How does a protein grip a surface crowded with negative charge? This site on a DUF3052 domain-containing protein from Streptomyces has loops rich in aspartate and glutamate beside a small nonpolar patch. Carboxylates are comfortable in water, and a binder must repay them for any water it displaces. The structures and binding outcomes here all come from computational prediction, with nothing measured.

The target sequence: MSDCGDRLGFTRGQLVLEIGEDDDVDDDVRSSIEQVIGRTLLDEDHEGEVDVVLFWFRLGDGDLADLLMDALGRLADGGRVLLLTPNPGKPGHVDTDEIVGAAPSAGGLAAGTIAAGAWTATRLVRPTAPDARG

Our starting binder, a nanobody: QLQLVESGGGLVQPGGSLRLSCAASGFTISKTRTAWVRQPHGKGLEYIATIRVRSGKIYYSDSVKGRFTISRDNAKNTLYLQMNSLKPEDTAMYYCARLRYRGLRYREYKGQGTQVTVSS

Predicted complex (target, then binder):
Amino acid sequence: MSDCGDRLGFTRGQLVLEIGEDDDVDDDVRSSIEQVIGRTLLDEDHEGEVDVVLFWFRLGDGDLADLLMDALGRLADGGRVLLLTPNPGKPGHVDTDEIVGAAPSAGGLAAGTIAAGAWTATRLVRPTAPDARG
Amino acid sequence: QLQLVESGGGLVQPGGSLRLSCAASGFTISKTRTAWVRQPHGKGLEYIATIRVRSGKIYYSDSVKGRFTISRDNAKNTLYLQMNSLKPEDTAMYYCARLRYRGLRYREYKGQGTQVTVSS
Repeated sequence: MSDCGDRLGFTRGQLVLEIGEDDDVDDDVRSSIEQVIGRTLLDEDHEGEVDVVLFWFRLGDGDLADLLMDALGRLADGGRVLLLTPNPGKPGHVDTDEIVGAAPSAGGLAAGTIAAGAWTATRLVRPTAPDARG
Repeated sequence: QLQLVESGGGLVQPGGSLRLSCAASGFTISKTRTAWVRQPHGKGLEYIATIRVRSGKIYYSDSVKGRFTISRDNAKNTLYLQMNSLKPEDTAMYYCARLRYRGLRYREYKGQGTQVTVSS
């Protein structure tokens, strides 16, 4: 079985907001994450800050930089967006260069990728250094 | 191609019951957020019953709570609405809908609807 939740850096008790859940997401990835954090993923009804935004994004879902800005805005301090995009050859695939290029416009920093089944996860964070705001 | 086909509407007396069906194709109903939405003539849409994606959480509007039951048959890829204790104010066009929450936005796809008329 998949140990994907551990490889993606989840820990027990995290609040994880899921955006873009649909019939094309990877159920094993979702289940693995829930198993690690010990709770279900939060849906769009949740209004508070979260530790992780789990964001299933396909080309055509909207302007990536704008959507990442909104997702980063949902994070508690030290939180991250985990952007899941379809692998090459799958409908809605997004090149990694497009994600890395969009991150600064969204006020974020792309910090590596991890394979997640038929999806690729890109970690995005807000810059934390005080001089990074200058 | 996404398709939603509602059926089961008709004329019924107050206090009566109806069961609406919605046959879905082009997507897996158990892996999406689905809803029944109604539109009384000349009025706006009202979301009356929603069943959530994998969790299966169910929400009802106050206007139908206790009288209507949403359900789904995943093997048949079909959504249902059991309507009991019908009132004249339930008269409306009833649609089933797929709700997509992608890109922090809702997108709604509705079928053609089925008319429910409650009159004595």

Numbering is sequential along each chain, without an antibody scheme. Every change is made in the binder, and each variant is built on and compared with the best design so far, the reference.

## Variant 1

We begin with lysine in place of Val53, which rests against target Glu21, and lysine in place of Arg100, which forms a salt bridge with target Asp22. The variant ranks worse. It has no reliably modelled position on the target, so contacts cannot tell us why.

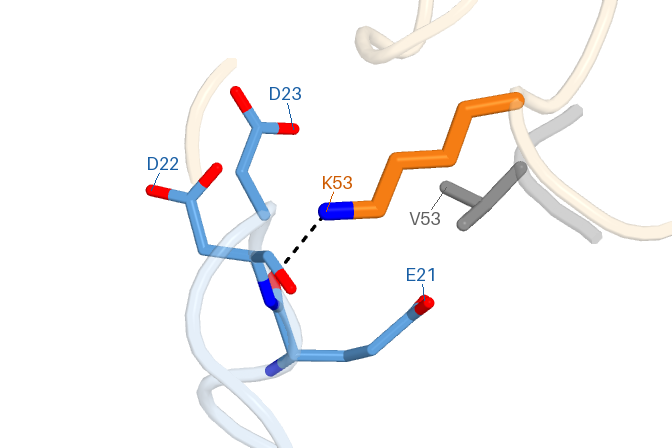
Lysine (orange) in place of Val53 (gray), with target Glu21, Asp22 and Asp23 in blue. Here and below, any dashes link polar atoms that lie close in one sampled model; the description keeps to bonds found in a majority of the models.

## Variant 2

Next comes proline in place of Gly103, with valine in place of Leu104. The glycine grazes target Phe55, Asp61 and Leu67, while the leucine lies against target Ile19, Leu67 and Asp70. Predicted affinity is far lower, and no dependable pose emerges. Proline may restrict the loop, or the shorter valine may fall short of the patch.

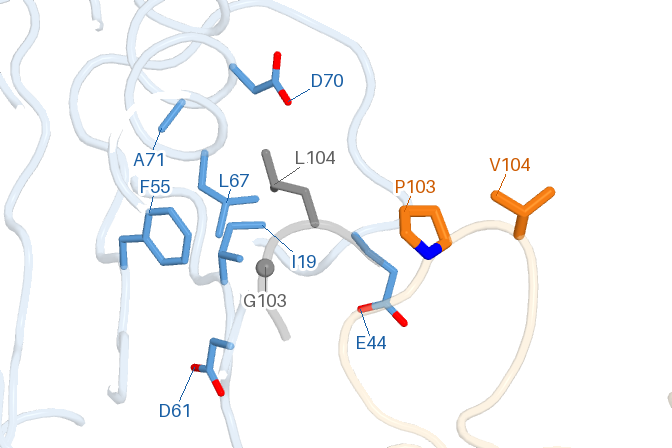
Proline and valine in place of Gly103 and Leu104, overlaid on the reference pose near target Ile19, Phe55 and Leu67.

## Variant 3

Binder Arg102 pairs with target Asp22, Asp24 and Asp61, close to target Arg58. We put serine in its place, and leucine in place of the lightly touching Gly103. Together they are predicted to weaken binding. The pose is uncertain, leaving lost charge and added bulk as possible causes.

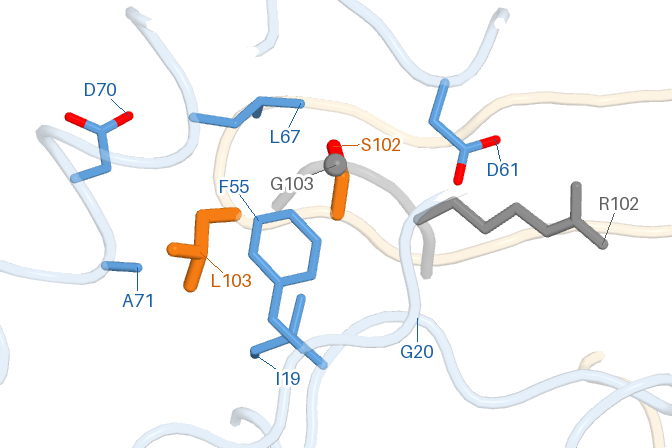
Serine and leucine in place of Arg102 and Gly103, with target Phe55, Asp61 and Leu67.

## Variant 4

Still on the starting design, consider phenylalanine in place of Leu104, the neighbour of target Ile19, Leu67 and Asp70. The modelled interface improves greatly, and this becomes the reference. The ring meets target Ile19, Phe55, Asp70 and Ala71, while binder Arg100 settles against target Asp22. A broad, flat side chain probably fills this space between strands and helix more completely.

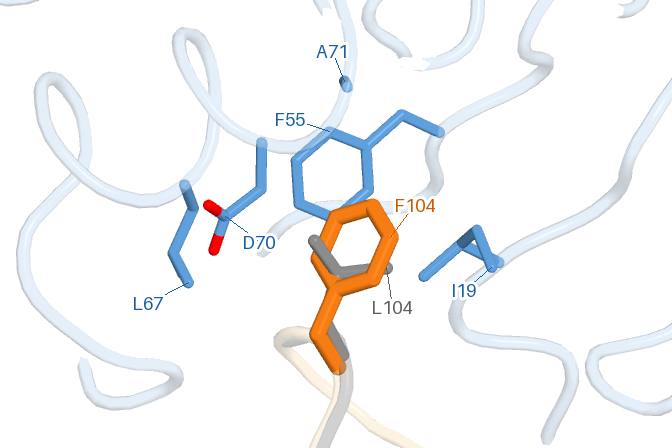
Phenylalanine in place of Leu104, among target Ile19, Phe55, Leu67, Asp70 and Ala71.

## Variant 5

Now take asparagine in place of Arg54 and phenylalanine in place of Tyr101. On the target, the arginine bridges Glu21 and Asp27 and bonds to the Asp22 backbone; the tyrosine touches Ile19 and Glu44 and shares a backbone hydrogen bond with Gly20. This pair ranks worse. Phe101 preserves those contacts, whereas Asn54 makes only a hydrogen bond to target Glu18, so the lost arginine is the likelier cause.

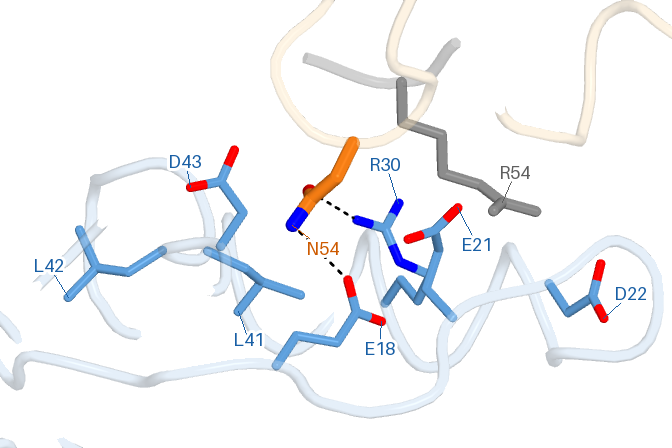
Asparagine in place of Arg54, with target Glu18, Glu21, Asp22 and Arg30.

## Variant 6

Here we have asparagine in place of Tyr101 and lysine in place of Tyr106. Both rings lean on target Glu44, and Tyr106 also hydrogen-bonds to it. The modelled interface deteriorates sharply. Asn101 keeps the backbone bond and bonds to Glu44 but leaves target Ile19, and Lys106 finds no lasting partner. A flexible positive side chain apparently cannot make up for the missing rings.

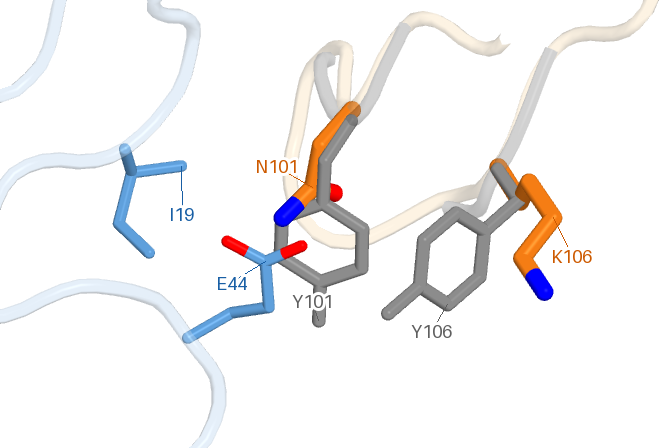
Asparagine and lysine in place of Tyr101 and Tyr106, beside target Ile19 and Glu44.

## Variant 7

What about asparagine in place of Thr28, which brushes target Asp23, with glutamate in place of Arg102, now paired with target Asp22 and Asp61? Predicted affinity is lower. Asn28 remains peripheral, but Glu102 sits near the like charge of Asp61, and binder Phe104 loses its packing against target Ile19, Phe55 and Ala71. Repulsion plausibly unsettles the loop.

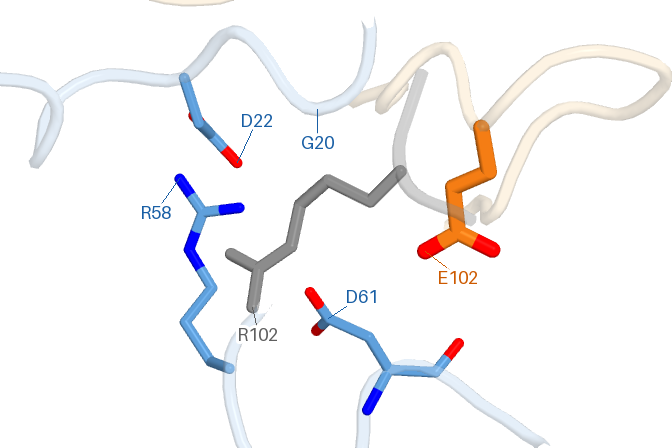
Glutamate in place of Arg102, with target Asp22, Arg58 and Asp61.

## Variant 8

Proline in place of Arg102 changes that same partner of target Asp22 and Asp61, this time alone. The design ranks far worse. Pro102 only skims the surface, and although binder Arg100 picks up Asp61, other contacts disappear, including the bridge from binder Lys31 to target Asp27. Both the missing charge and a stiffer backbone could contribute.

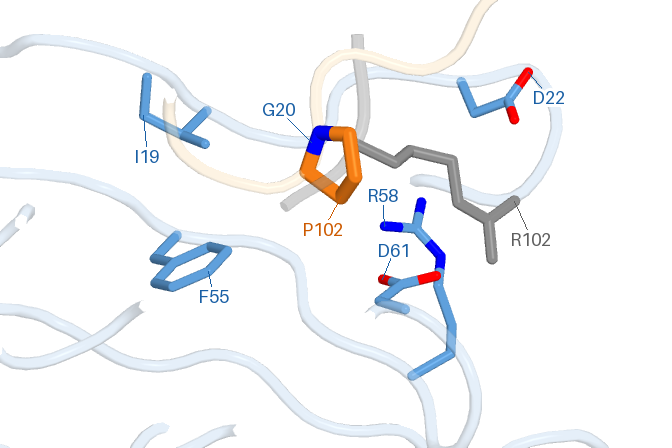
Proline in place of Arg102, with target Asp22, Phe55, Arg58 and Asp61.

## Variant 9

We turn to histidine in place of Arg52, which bridges target Asp43, Glu44 and Asp45, and alanine in place of Gly103, at the edge of the nonpolar patch. Binding is predicted to weaken greatly. Ala103 gains packing against target Asp61 and Leu67, but His52 offers just a hydrogen bond to Asp43. Shorter and mostly neutral, histidine probably serves the acidic cluster poorly, though the alanine may also disturb its neighbours.

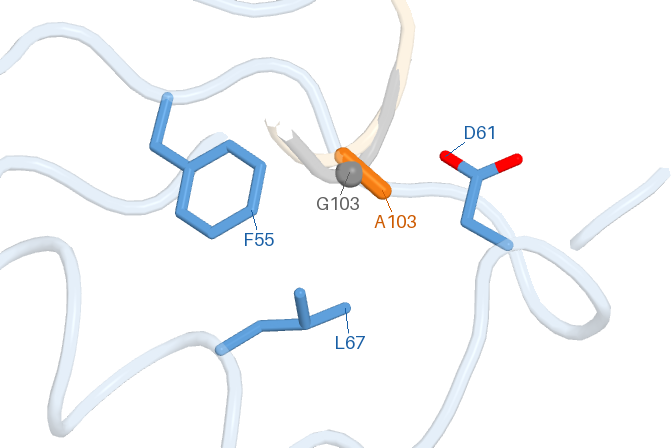
Alanine in place of Gly103, near target Phe55, Asp61 and Leu67.

## Variant 10

This variant has leucine in place of Arg54 and threonine in place of Arg98. The first arginine pairs with target Glu21 and Asp27, the second with target Asp22 and Asp23. Predicted affinity is much lower, and the binder cannot be placed with confidence. Removing two positive charges from one acidic stretch is a likely explanation.

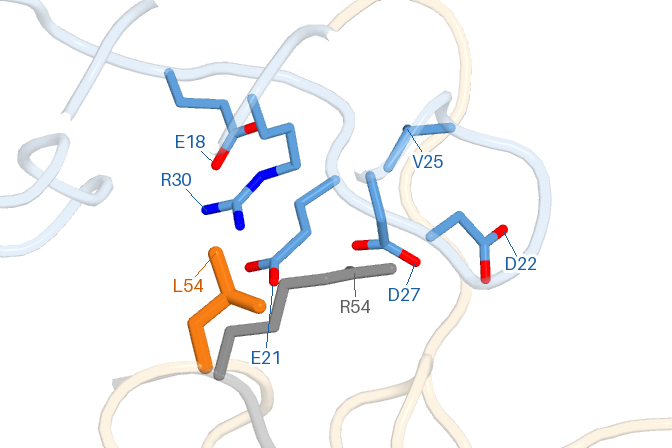
Leucine in place of Arg54, overlaid on the reference pose near target Glu21, Asp22 and Asp27.

## Variant 11

Threonine in place of Ile58, which has no regular target contact, accompanies arginine in place of Tyr106, a partner of target Glu44. The result ranks far worse. Neither new residue holds the target, and despite some gains elsewhere, binder Tyr101 loses target Ile19 and Gly20. Tyr106 may help support the loop's shape in a way that neither arginine nor lysine does.

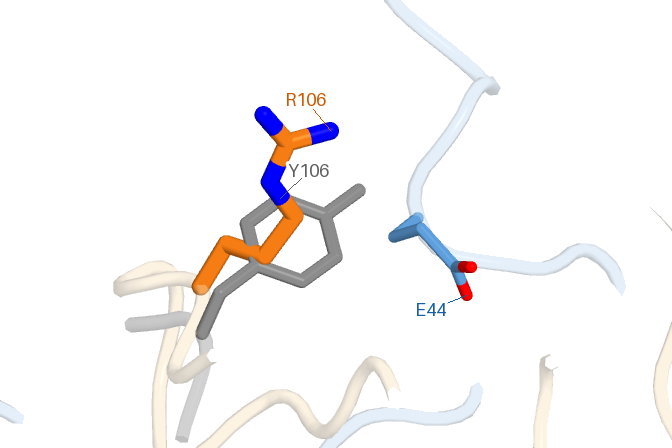
Arginine in place of Tyr106, with target Glu44.

## Variant 12

Now we put proline in place of Tyr101 and tryptophan in place of Phe104. The tyrosine contacts target Ile19, Gly20 and Glu44, and the phenylalanine covers target Ile19, Phe55, Asp70 and Ala71. The modelled interface improves, and both changes enter the reference.

Pro101 gives up the backbone hydrogen bond but nestles against target Gly20 and Asp22. Trp104 trades Phe55 for target Leu17 and hydrogen-bonds to the backbone of target Leu67. A larger ring with its own donor may suit this patch, although we cannot separate its effect from the proline's.

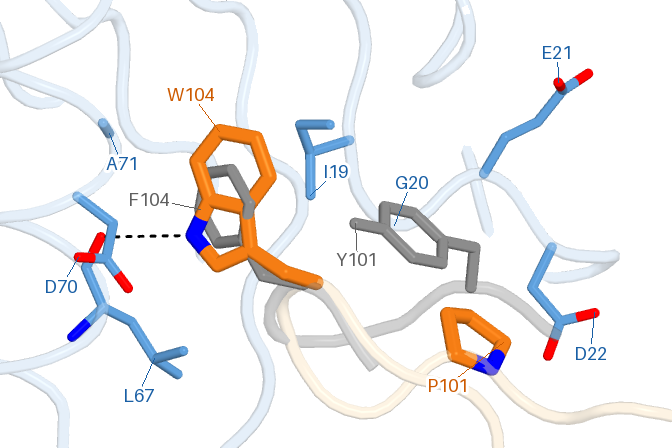
Proline and tryptophan in place of Tyr101 and Phe104, with target Ile19, Gly20, Asp22 and Leu67.

## Variant 13

Next is glycine in place of Val53, which lies against target Glu21, with glutamine in place of Arg100, by now only grazing target Asp22. The pair is predicted to strengthen binding and is carried forward. Both new residues hardly reach the target, but the backbones of binder Thr28 and Arg54 gain hydrogen bonds to target Asp23 and Glu21, respectively. Perhaps the loops can now settle more closely.

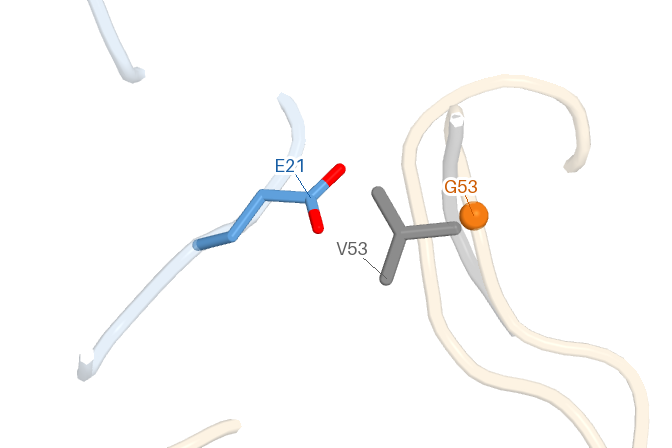
Glycine in place of Val53, beside target Glu21.

## Variant 14

Consider asparagine in place of Lys31 and glutamine in place of Arg98. The lysine bridges target Asp27 and shares a backbone bond with target Asp23; the arginine pairs with target Asp22 and Asp23. The modelled interface deteriorates markedly. Asn31 merely rests against Asp23, and Gln98 has no stable contact, suggesting that neutral amides cannot replace these charges.

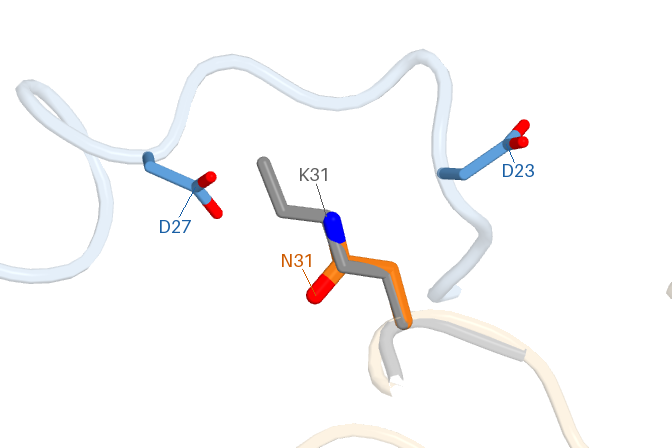
Asparagine in place of Lys31, with target Asp23 and Asp27.

## Variant 15

Asparagine in place of Gly53 adds a side chain where the binder only brushes target Glu21. Predicted affinity is about the same, so the reference stays. Asn53 contacts Glu21 and bonds to its backbone, while binder Trp104 loses its hydrogen bond to target Leu67. The gain and loss may cancel.

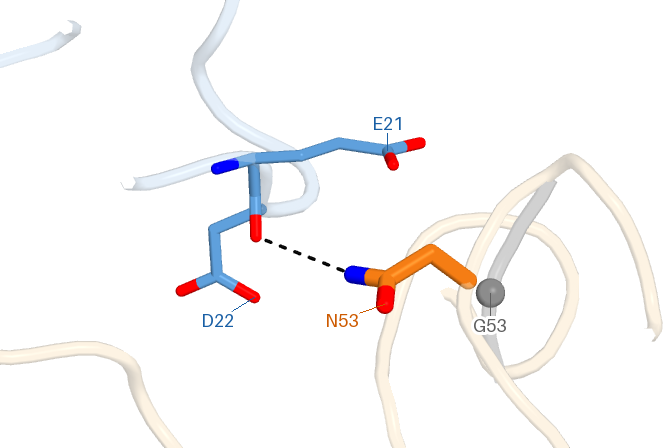
Asparagine in place of Gly53, near target Glu21 and Asp22.

## What this target wants

The best design is variant 13, carrying Gly53, Gln100, Pro101 and Trp104. It ranks far better than the start, with a confidently predicted interface.

Its sequence: QLQLVESGGGLVQPGGSLRLSCAASGFTISKTRTAWVRQPHGKGLEYIATIRGRSGKIYYSDSVKGRFTISRDNAKNTLYLQMNSLKPEDTAMYYCARLQPRGWRYREYKGQGTQVTVSS

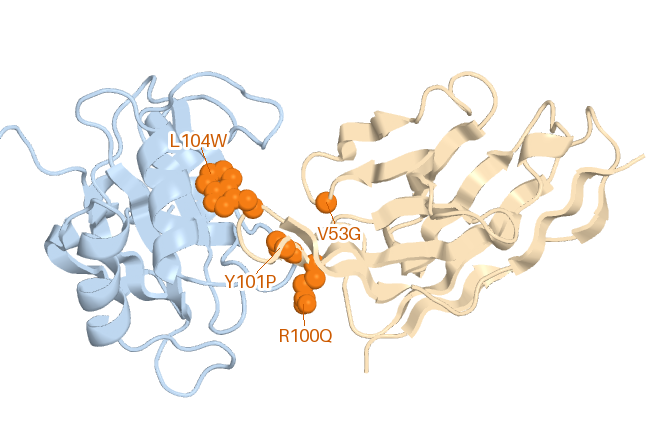
The final complex, with the target pale blue, the binder pale orange and side chains that differ from the start as orange spheres.

The predictions favor long, positive side chains facing the target's acidic loops. Binder Lys31, Arg54 and Arg98 serve the target stretch from Glu21 to Asp27; binder Arg33, Arg52 and Lys57 serve target Asp43 to Asp45; and binder Arg102 holds target Asp61. They also favor a large aromatic residue at binder position 104, over the patch around target Ile19. Single changes support the preferences at 102 and 104, while the rest depend on paired changes or contacts alone.

Elsewhere in the binder, the better-ranked designs keep Gly103 and Tyr106, accept Gln100 and Pro101, and take glycine or asparagine at 53. The predictions argue against stripping out the main salt bridges, putting an acid or proline at 102, or assuming that positive charge helps everywhere: variants that introduce it at 53 or 106 all rank worse.